Target, flagellar protein FliT from Paenibacillus: MDNVIDQLEEITQSIMVSLSHSSFEDLENFVEERQRIIDHINHLKLEKPITSEQFIRLQEILKCDPLILDKMLELKNEASNWLQQRGQAKVRSHAYEMVYTPDSILMDKKN

Starting antibody Fv: VH: QVQLQESGPGLVKPSETLSLTCSISGVPVGFPLSSWIRQSPGKGLEWIGYINVKEKTNYNPSLKSRLTISVDTSKNQFSLKITSVTAADTAVYYCASGKIGIPRALHYWGQGTPVTVSS VL: EIVLTQSPATLSVSPGGRASLSCRASQSIYEFLSWYQQKPGQAPRLVIYGASRLATDISPRFSGSRSGTDFNLTISRMQSGDFAVYFCQQYLSKPSTFGQGTKLEIK

Here is the predicted structure of the unmutated complex.
Amino acid sequence: MDNVIDQLEEITQSIMVSLSHSSFEDLENFVEERQRIIDHINHLKLEKPITSEQFIRLQEILKCDPLILDKMLELKNEASNWLQQRGQAKVRSHAYEMVYTPDSILMDKKN
Amino acid sequence: QVQLQESGPGLVKPSETLSLTCSISGVPVGFPLSSWIRQSPGKGLEWIGYINVKEKTNYNPSLKSRLTISVDTSKNQFSLKITSVTAADTAVYYCASGKIGIPRALHYWGQGTPVTVSS
Amino acid sequence: EIVLTQSPATLSVSPGGRASLSCRASQSIYEFLSWYQQKPGQAPRLVIYGASRLATDISPRFSGSRSGTDFNLTISRMQSGDFAVYFCQQYLSKPSTFGQGTKLEIK
């Protein structure tokens, strides 16, 4: 569990330090890797409950979620405006379809 | 656009300290992780460790007691020191970095610098 | 520490052919596996990460797959630049570890 939480912390720190300058590719890489890590955390929780220390670590990492979500929405709105100007409303990108569930890891602990 | 370049002595005497520097351009040092890897005929590719922008280090346990990785942010460089070297430390040494969002997948590599431990 | 075992040690393929390289992990690493290409006198080059995700500027002739702890790298329509040594790496656990390599050579 701690190794997977380390990975989540590393990718989150990486994106947060450069958030204002993040490209579409950077956010795509982040969202995909984040989802892989979250899926593995959730699978590990089925075998062994997370500790209080692990829960606190996850809470601190997830405090970054509002800022990351705001950047994703900013890029989605910029791309949507660009596409409307050019009449290409159906061009899809991974960034605009990102599913972001900041509290999913923590919610299972309440069951 | 991201470039890494190793530098340092190619020959080190047994029991002395191996010391290498990696110069980085295109991104700040430690972004997202600044890593050292070595390659030898006997052990192939071996991960040595990394350092992040907060100067937090992670070392291979097999080397940890002899190993120091540090940064010089003013020069945008990070360094490797291995004390008490033996012939087993003879290798080509690489510095490497990931991309933002996937820091542990090594997208960027230096050219490599051969280091020989010999009397 | 997690051991990665690559097979075969050497694979001969005709130009234009298809290569399949195997990497097996000693324990579960989920999708935290990358593939590197290394030519003589050069540093490794990232080809695949996340078991199946194509690295930047890598030809879509390269693909990766996972079945449990078994991972494959597939190269279709082999070109002269594809003949090299290929390494897998797990990046789930510390220390990160590499396979011993598969040499892909002209048949």

The site was a largely helical surface of FliT, where nonpolar Ile11, Ile15, Val17 and Ile37 lay among polar and charged residues, including Glu10, Glu25, Asp26, Glu32, Glu33, Arg36 and His40. Residues were numbered sequentially along each chain, not by an antibody convention. All structures and changes in binding were computational predictions, untested by experiment. Each round was built on and compared with the reference, the best design up to that point.

Round 1 made the heavy-chain substitutions G101T and P103G in CDR-H3. The Gly101 backbone had hydrogen-bonded to target Ser14, and Pro103 had packed against target Glu10 and Ile11. The pair was expected to reduce affinity. Thr101 lay against target Asp26 and Asn29, Gly103 only grazed Ile11, and heavy-chain Lys99 lost its salt bridge to target Glu25. Adding a side chain and removing a rigid ring may both have unsettled the loop.

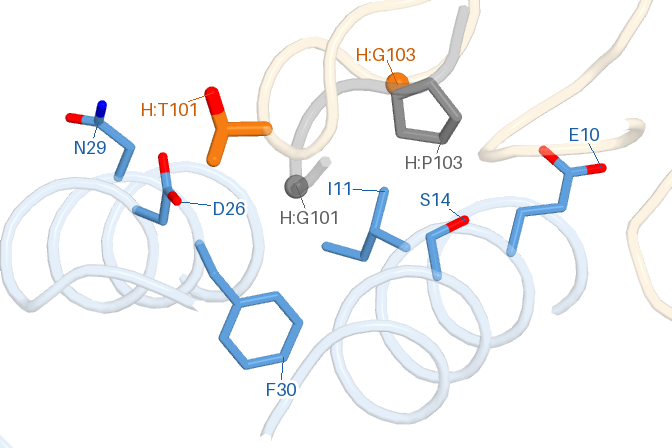
Heavy-chain G101T and P103G near target Ile11, Ser14 and Asp26, with old side chains gray, new ones orange and target residues blue. Here and below, any dashes link polar atoms that lie close in one sampled model; some don't hold up in repeat predictions, and the text doesn't count them.

Round 2 combined heavy-chain I100F with light-chain Y30D and R53K. Ile100 had contacted target Ile15 and Asp26, Tyr30 had rested on target His40, and Arg53 had paired with target Glu28 and Glu32. Predicted affinity was essentially unchanged. Phe100 additionally reached Ser14 and Ser18, and Asp30 hydrogen-bonded to His40, but Lys53 kept only the Glu32 salt bridge. Gains and losses may have cancelled.

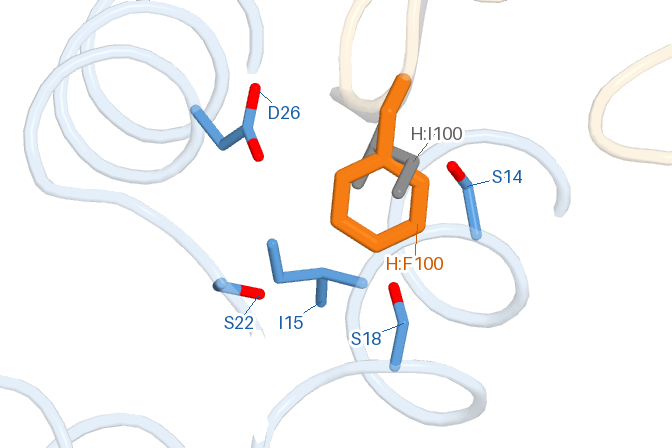
Heavy-chain I100F beside target Ser14, Ile15, Ser18 and Asp26.

Round 3 introduced light-chain F32L, Y91W and L92I. Phe32 had lain against target Gln7, Arg36, Ile37 and His40, the Tyr91 backbone had bonded to Gln7, and Leu92 had brushed the target's N-terminal end. A large reduction in affinity was expected, and the complex could not be modelled reliably. Losing the broad Phe32 ring was a plausible cause, though the substitutions were not separated.

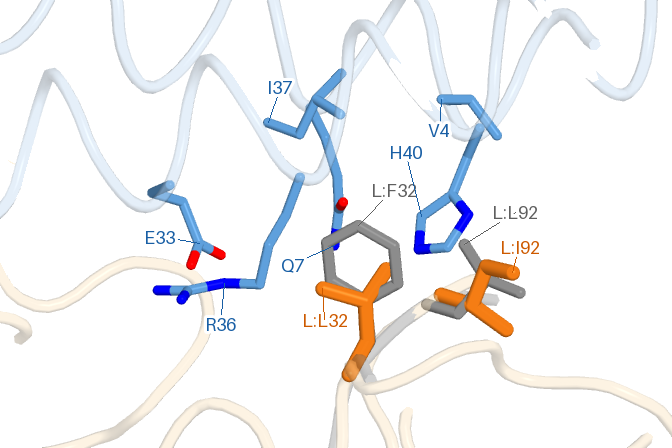
Light-chain F32L and L92I, drawn on the reference pose near target Gln7, Arg36, Ile37 and His40.

Round 4 tested light-chain Y30D alone, replacing the CDR-L1 ring that rested on target His40. This was expected to enhance affinity, and the variant became the reference. Asp30 kept the contact and added a hydrogen bond, probably because a carboxylate is a good acceptor for histidine. Light-chain Glu31 also met target Arg36, and light-chain Tyr91 bonded to target Glu33. By inference, I100F, R53K or both had offset this benefit in round 2.

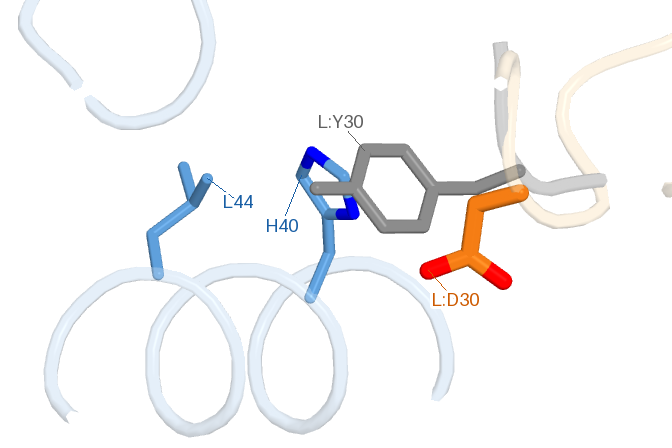
Light-chain Y30D with target His40 and Leu44.

In round 5, heavy-chain F31R and I100V replaced residues that had touched target Ser14 and Val17, and Ile15 and Asp26, respectively. Little change in affinity was expected, and the reference stood. Arg31 still met Val17, while Val100 kept both partners and added Ser18, although heavy-chain Gly101 lost its bond to Ser14. Neither position appeared to demand its original side chain.

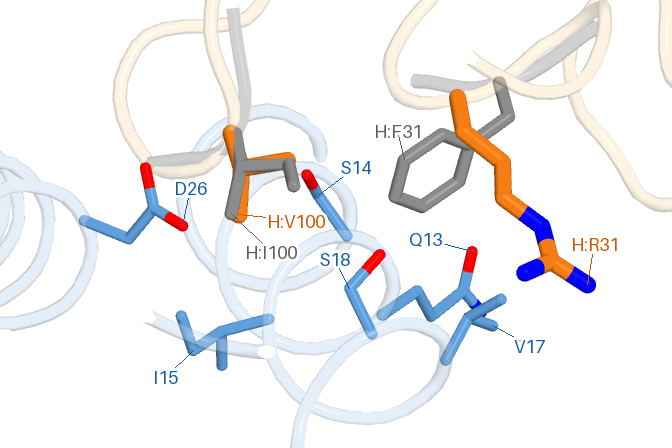
Heavy-chain F31R and I100V near target Ile15, Val17, Ser18 and Asp26.

Round 6 made light-chain Y91H in CDR-L3, where the tyrosine had packed against and hydrogen-bonded to target Glu33. Affinity was predicted to stay about the same, so Tyr91 was retained. His91 formed a backbone bond to target Gln7 instead, and light-chain Lys94 lost its salt bridge to target Asp6. The Glu33 bond therefore seemed dispensable with another polar ring in place.

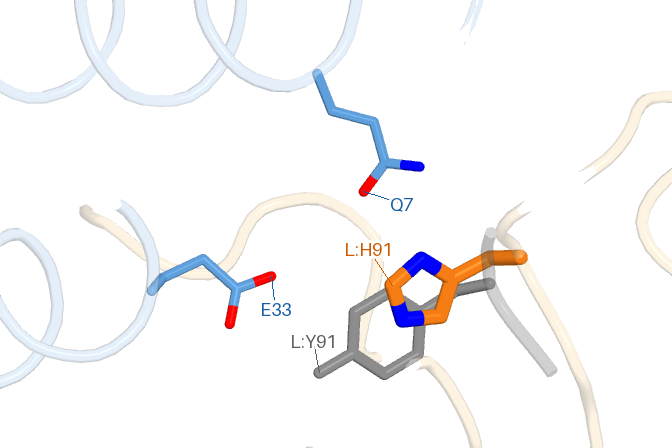
Light-chain Y91H with target Gln7 and Glu33.

Round 7 joined heavy-chain F31R to light-chain Y91L and L92R. Phe31 had touched target Ser14 and Val17, Tyr91 had bonded to target Glu33, and Leu92 had contacted target His40 and, through its backbone, Asn3. The set was expected to reduce affinity sharply, and no dependable binding geometry emerged. Because Arg31 had been tolerated in round 5, the light-chain substitutions were the likelier cause.

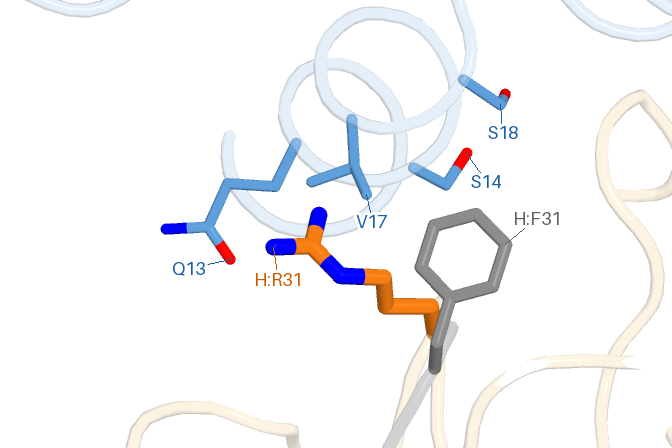
Heavy-chain F31R, drawn on the reference pose near target Ser14 and Val17.

Round 8 examined heavy-chain G101S, at the glycine whose backbone bonded to target Ser14. Reduced affinity was expected. Ser101 lay against target Asn29 and Phe30, and both the Ser14 bond and the bridge from heavy-chain Lys99 to target Glu25 disappeared, as in round 1. Even a small side chain here seemed to displace CDR-H3.

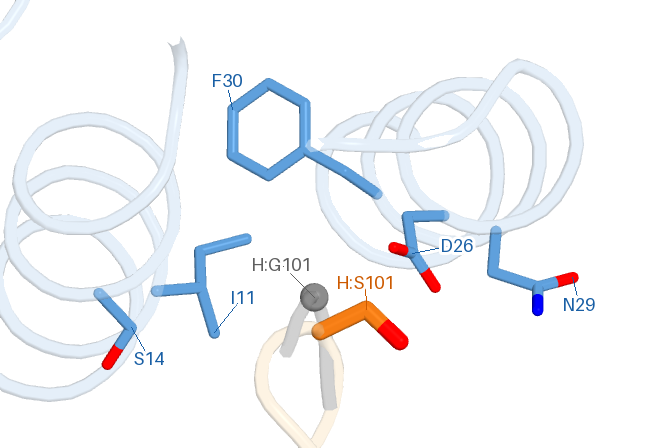
Heavy-chain G101S among target Ser14, Asn29 and Phe30.

Round 9 paired light-chain G50Y and L92P. Gly50 had grazed target Arg36, while Leu92 had contacted target His40 and made a backbone bond to Asn3. Expected affinity fell steeply, and the antibody's placement became uncertain. Tyrosine may have crowded Arg36, or proline, which lacks an amide hydrogen, may have disturbed the CDR-L3 backbone.

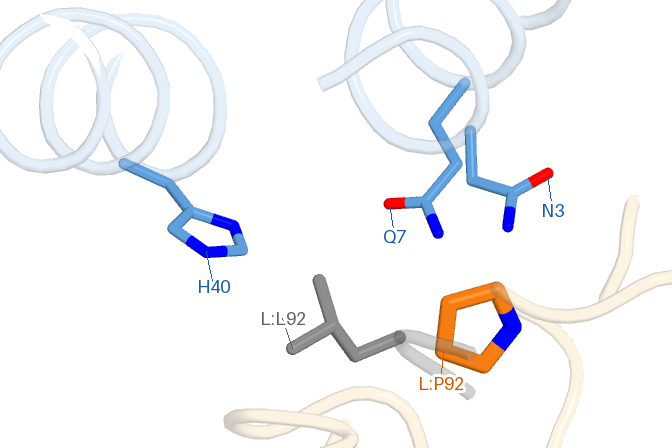
Light-chain L92P near target Asn3, Gln7 and His40.

Round 10 made the single light-chain substitution Y91K, replacing the ring that bonded to target Glu33. It was expected to reduce affinity greatly, with no trustworthy model of the complex. Although lysine could in principle pair with glutamate, the contrast with histidine suggested that a flat ring mattered more here than complementary charge.

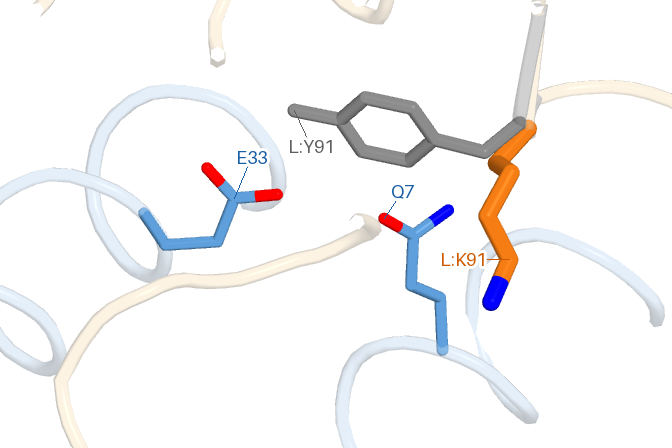
Light-chain Y91K, drawn on the reference pose with target Gln7 and Glu33.

Round 11 comprised heavy-chain F31Y and K99E and light-chain K94E. Phe31 had contacted target Ser14 and Val17, and Lys99 and Lys94 had formed salt bridges with target Glu25 and Asp6, respectively. A severe loss of affinity was expected, and the binding mode was unresolved. Two new carboxylates facing acidic residues probably caused repulsion, though neither was tested alone.

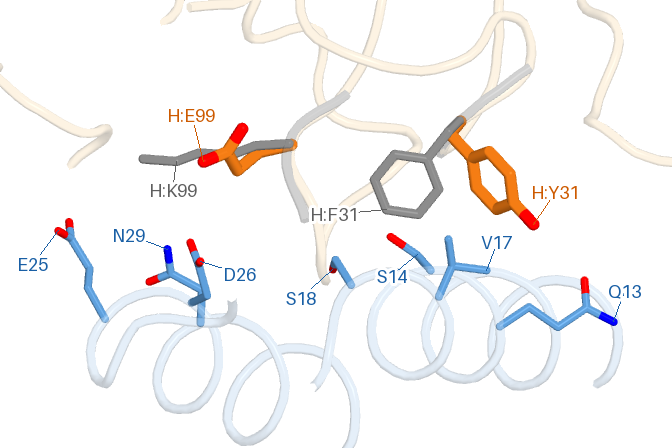
Heavy-chain F31Y and K99E near target Val17, Glu25 and Asp26.

Round 12 altered CDR-H1 with heavy-chain G30S and F31L. Gly30 had made no steady contact, and Phe31 had lain on target Ser14 and Val17. Together they were expected to enhance affinity, and both entered the reference. Ser30 only brushed target Ser18 and Leu31 had no stable partner, but heavy-chain Val29 now reached target Ser18 and His21, and heavy-chain Pro32 met Ser14. The benefit may have come from repositioning the loop.

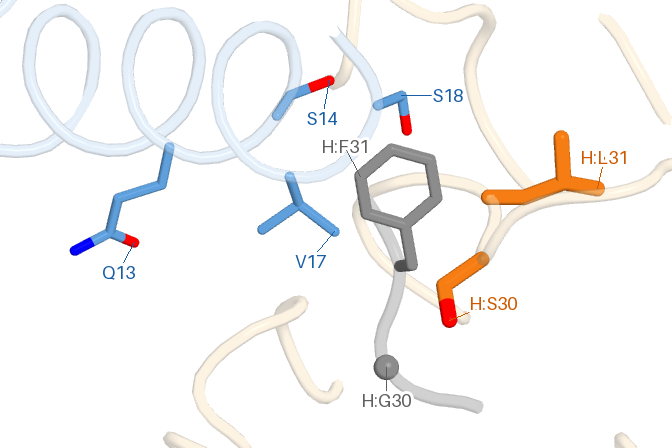
Heavy-chain G30S and F31L near target Ser14, Val17 and Ser18.

Round 13 brought together heavy-chain P32N and A105T and light-chain S96W. Only Pro32 had steadily touched the target, at Ser14. Enhanced affinity was expected, and all three were carried forward. None of the new residues made a steady contact, but heavy-chain Leu31 settled against target Val17, Ser18 and His21, taking over from heavy-chain Val29. Heavy-chain Lys99 lost its bridge to target Glu25. Removing proline may have freed CDR-H1, but the contacts did not reveal which substitution helped.

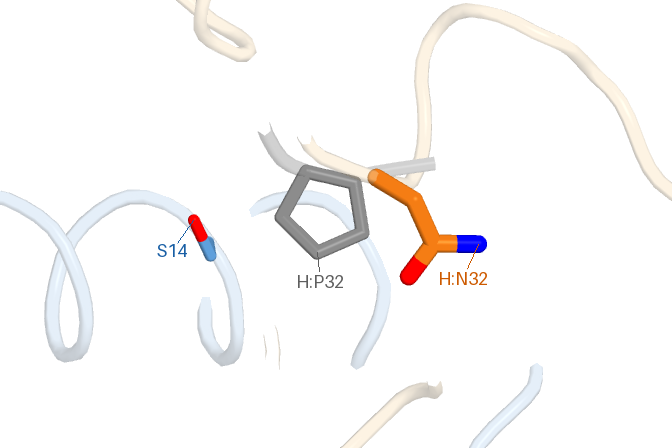
Heavy-chain P32N beside target Ser14.

Round 14 made heavy-chain L31Q, L33I and K54R. Leu31 had covered target Val17, Ser18 and His21, Leu33 had touched target Glu10, and Lys54 had touched target Gln13. No appreciable shift in affinity was expected, and the reference was kept. Gln31 retained only Ser18, while Ile33 and Arg54 preserved their partners, suggesting some latitude in this region.

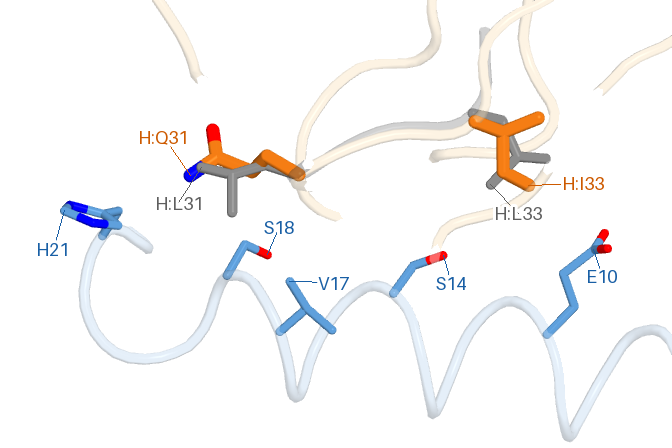
Heavy-chain L31Q and L33I near target Glu10, Val17, Ser18 and His21.

Round 15 tested heavy-chain N58S, at a CDR-H2 residue that had grazed target Glu10. The predicted effect on affinity was negligible, and the substitution was not adopted. Ser58 made no steady contact, consistent with a peripheral position.

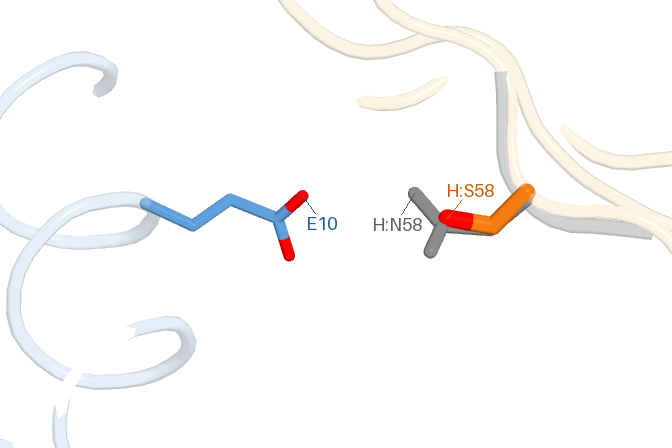
Heavy-chain N58S with target Glu10.

Round 16 combined heavy-chain Y50T and K54G with light-chain L92N. Tyr50 had hydrogen-bonded to target Glu10, Lys54 had touched target Gln13, and Leu92 had contacted target His40 and, through its backbone, Gln7. These were expected to reduce affinity substantially. Thr50 and Gly54 no longer reached the target, and heavy-chain Asn52 and Val53 lost their hold on Glu10 and Gln13. Asn92 made backbone bonds to Asn3 and Gln7 but left His40. New salt bridges elsewhere apparently could not compensate for the disengagement of CDR-H2.

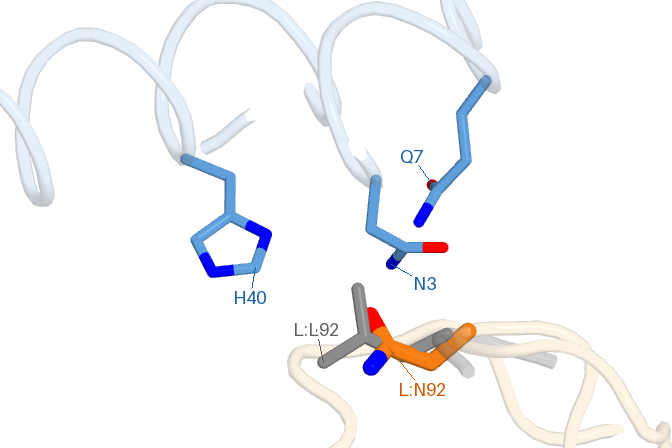
Light-chain L92N near target Asn3, Gln7 and His40.

Round 17 introduced heavy-chain S30G and L31F with light-chain Y91P. Ser30 had brushed target Val17, Leu31 had covered Val17, Ser18 and His21, and Tyr91 had bonded to target Glu33. Affinity was expected to drop markedly, and the complex could not be placed with confidence. Undoing round 12 may have contributed, but losing the aromatic ring at light-chain 91 was also suspect, given round 10.

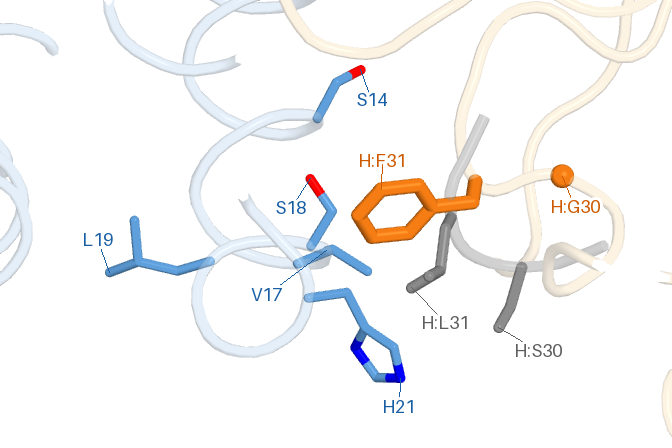
Heavy-chain S30G and L31F, drawn on the reference pose near target Val17, Ser18 and His21.

The best design, from round 13, carried heavy-chain G30S, F31L, P32N and A105T and light-chain Y30D and S96W. It was expected to have much higher affinity than the starting Fv, and its interface was modelled with confidence.

Final sequence: VH: QVQLQESGPGLVKPSETLSLTCSISGVPVSLNLSSWIRQSPGKGLEWIGYINVKEKTNYNPSLKSRLTISVDTSKNQFSLKITSVTAADTAVYYCASGKIGIPRTLHYWGQGTPVTVSS VL: EIVLTQSPATLSVSPGGRASLSCRASQSIDEFLSWYQQKPGQAPRLVIYGASRLATDISPRFSGSRSGTDFNLTISRMQSGDFAVYFCQQYLSKPWTFGQGTKLEIK

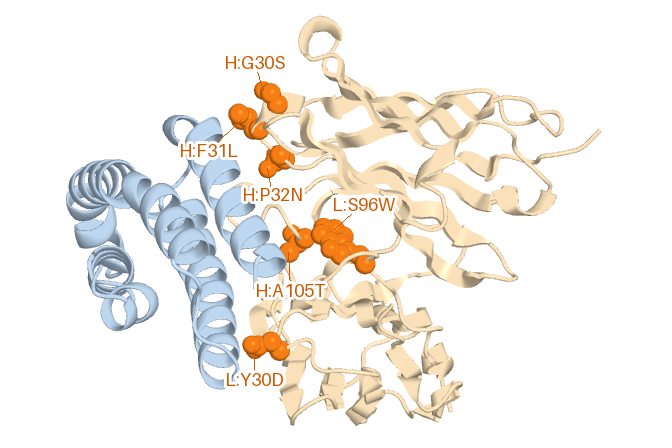
The final complex, with FliT pale blue, the Fv pale orange and side chains differing from the start as orange spheres.

Overall, the predictions favored hydrogen-bond donors and positive charges facing the target's acidic residues. Heavy-chain Tyr50, Asn52 and Arg104 converged on target Glu10, heavy-chain Lys99 paired with target Asp26, and light-chain Arg53 with target Glu32. Target Arg36 and His40 suited the opposite chemistry: acidic light-chain Glu31 and Asp30, beside the aromatic Phe32. Asp30 was the only substitution whose benefit was isolated. Light-chain 91 favored a modest polar ring, tyrosine or histidine. Nonpolar heavy-chain Leu31, Val53, Ile100 and Pro103 covered the stretch from target Ile11 to His21, with some freedom at positions 31 and 100.

The predictions argued against a side chain at heavy-chain 101 and against lysine at light-chain 91. Less certainly, since these came in combinations, they disfavored acids at heavy-chain 99 and light-chain 94, smaller residues at heavy-chain 50 and 54 or light-chain 32, bulk at light-chain 50, and replacement of light-chain Leu92.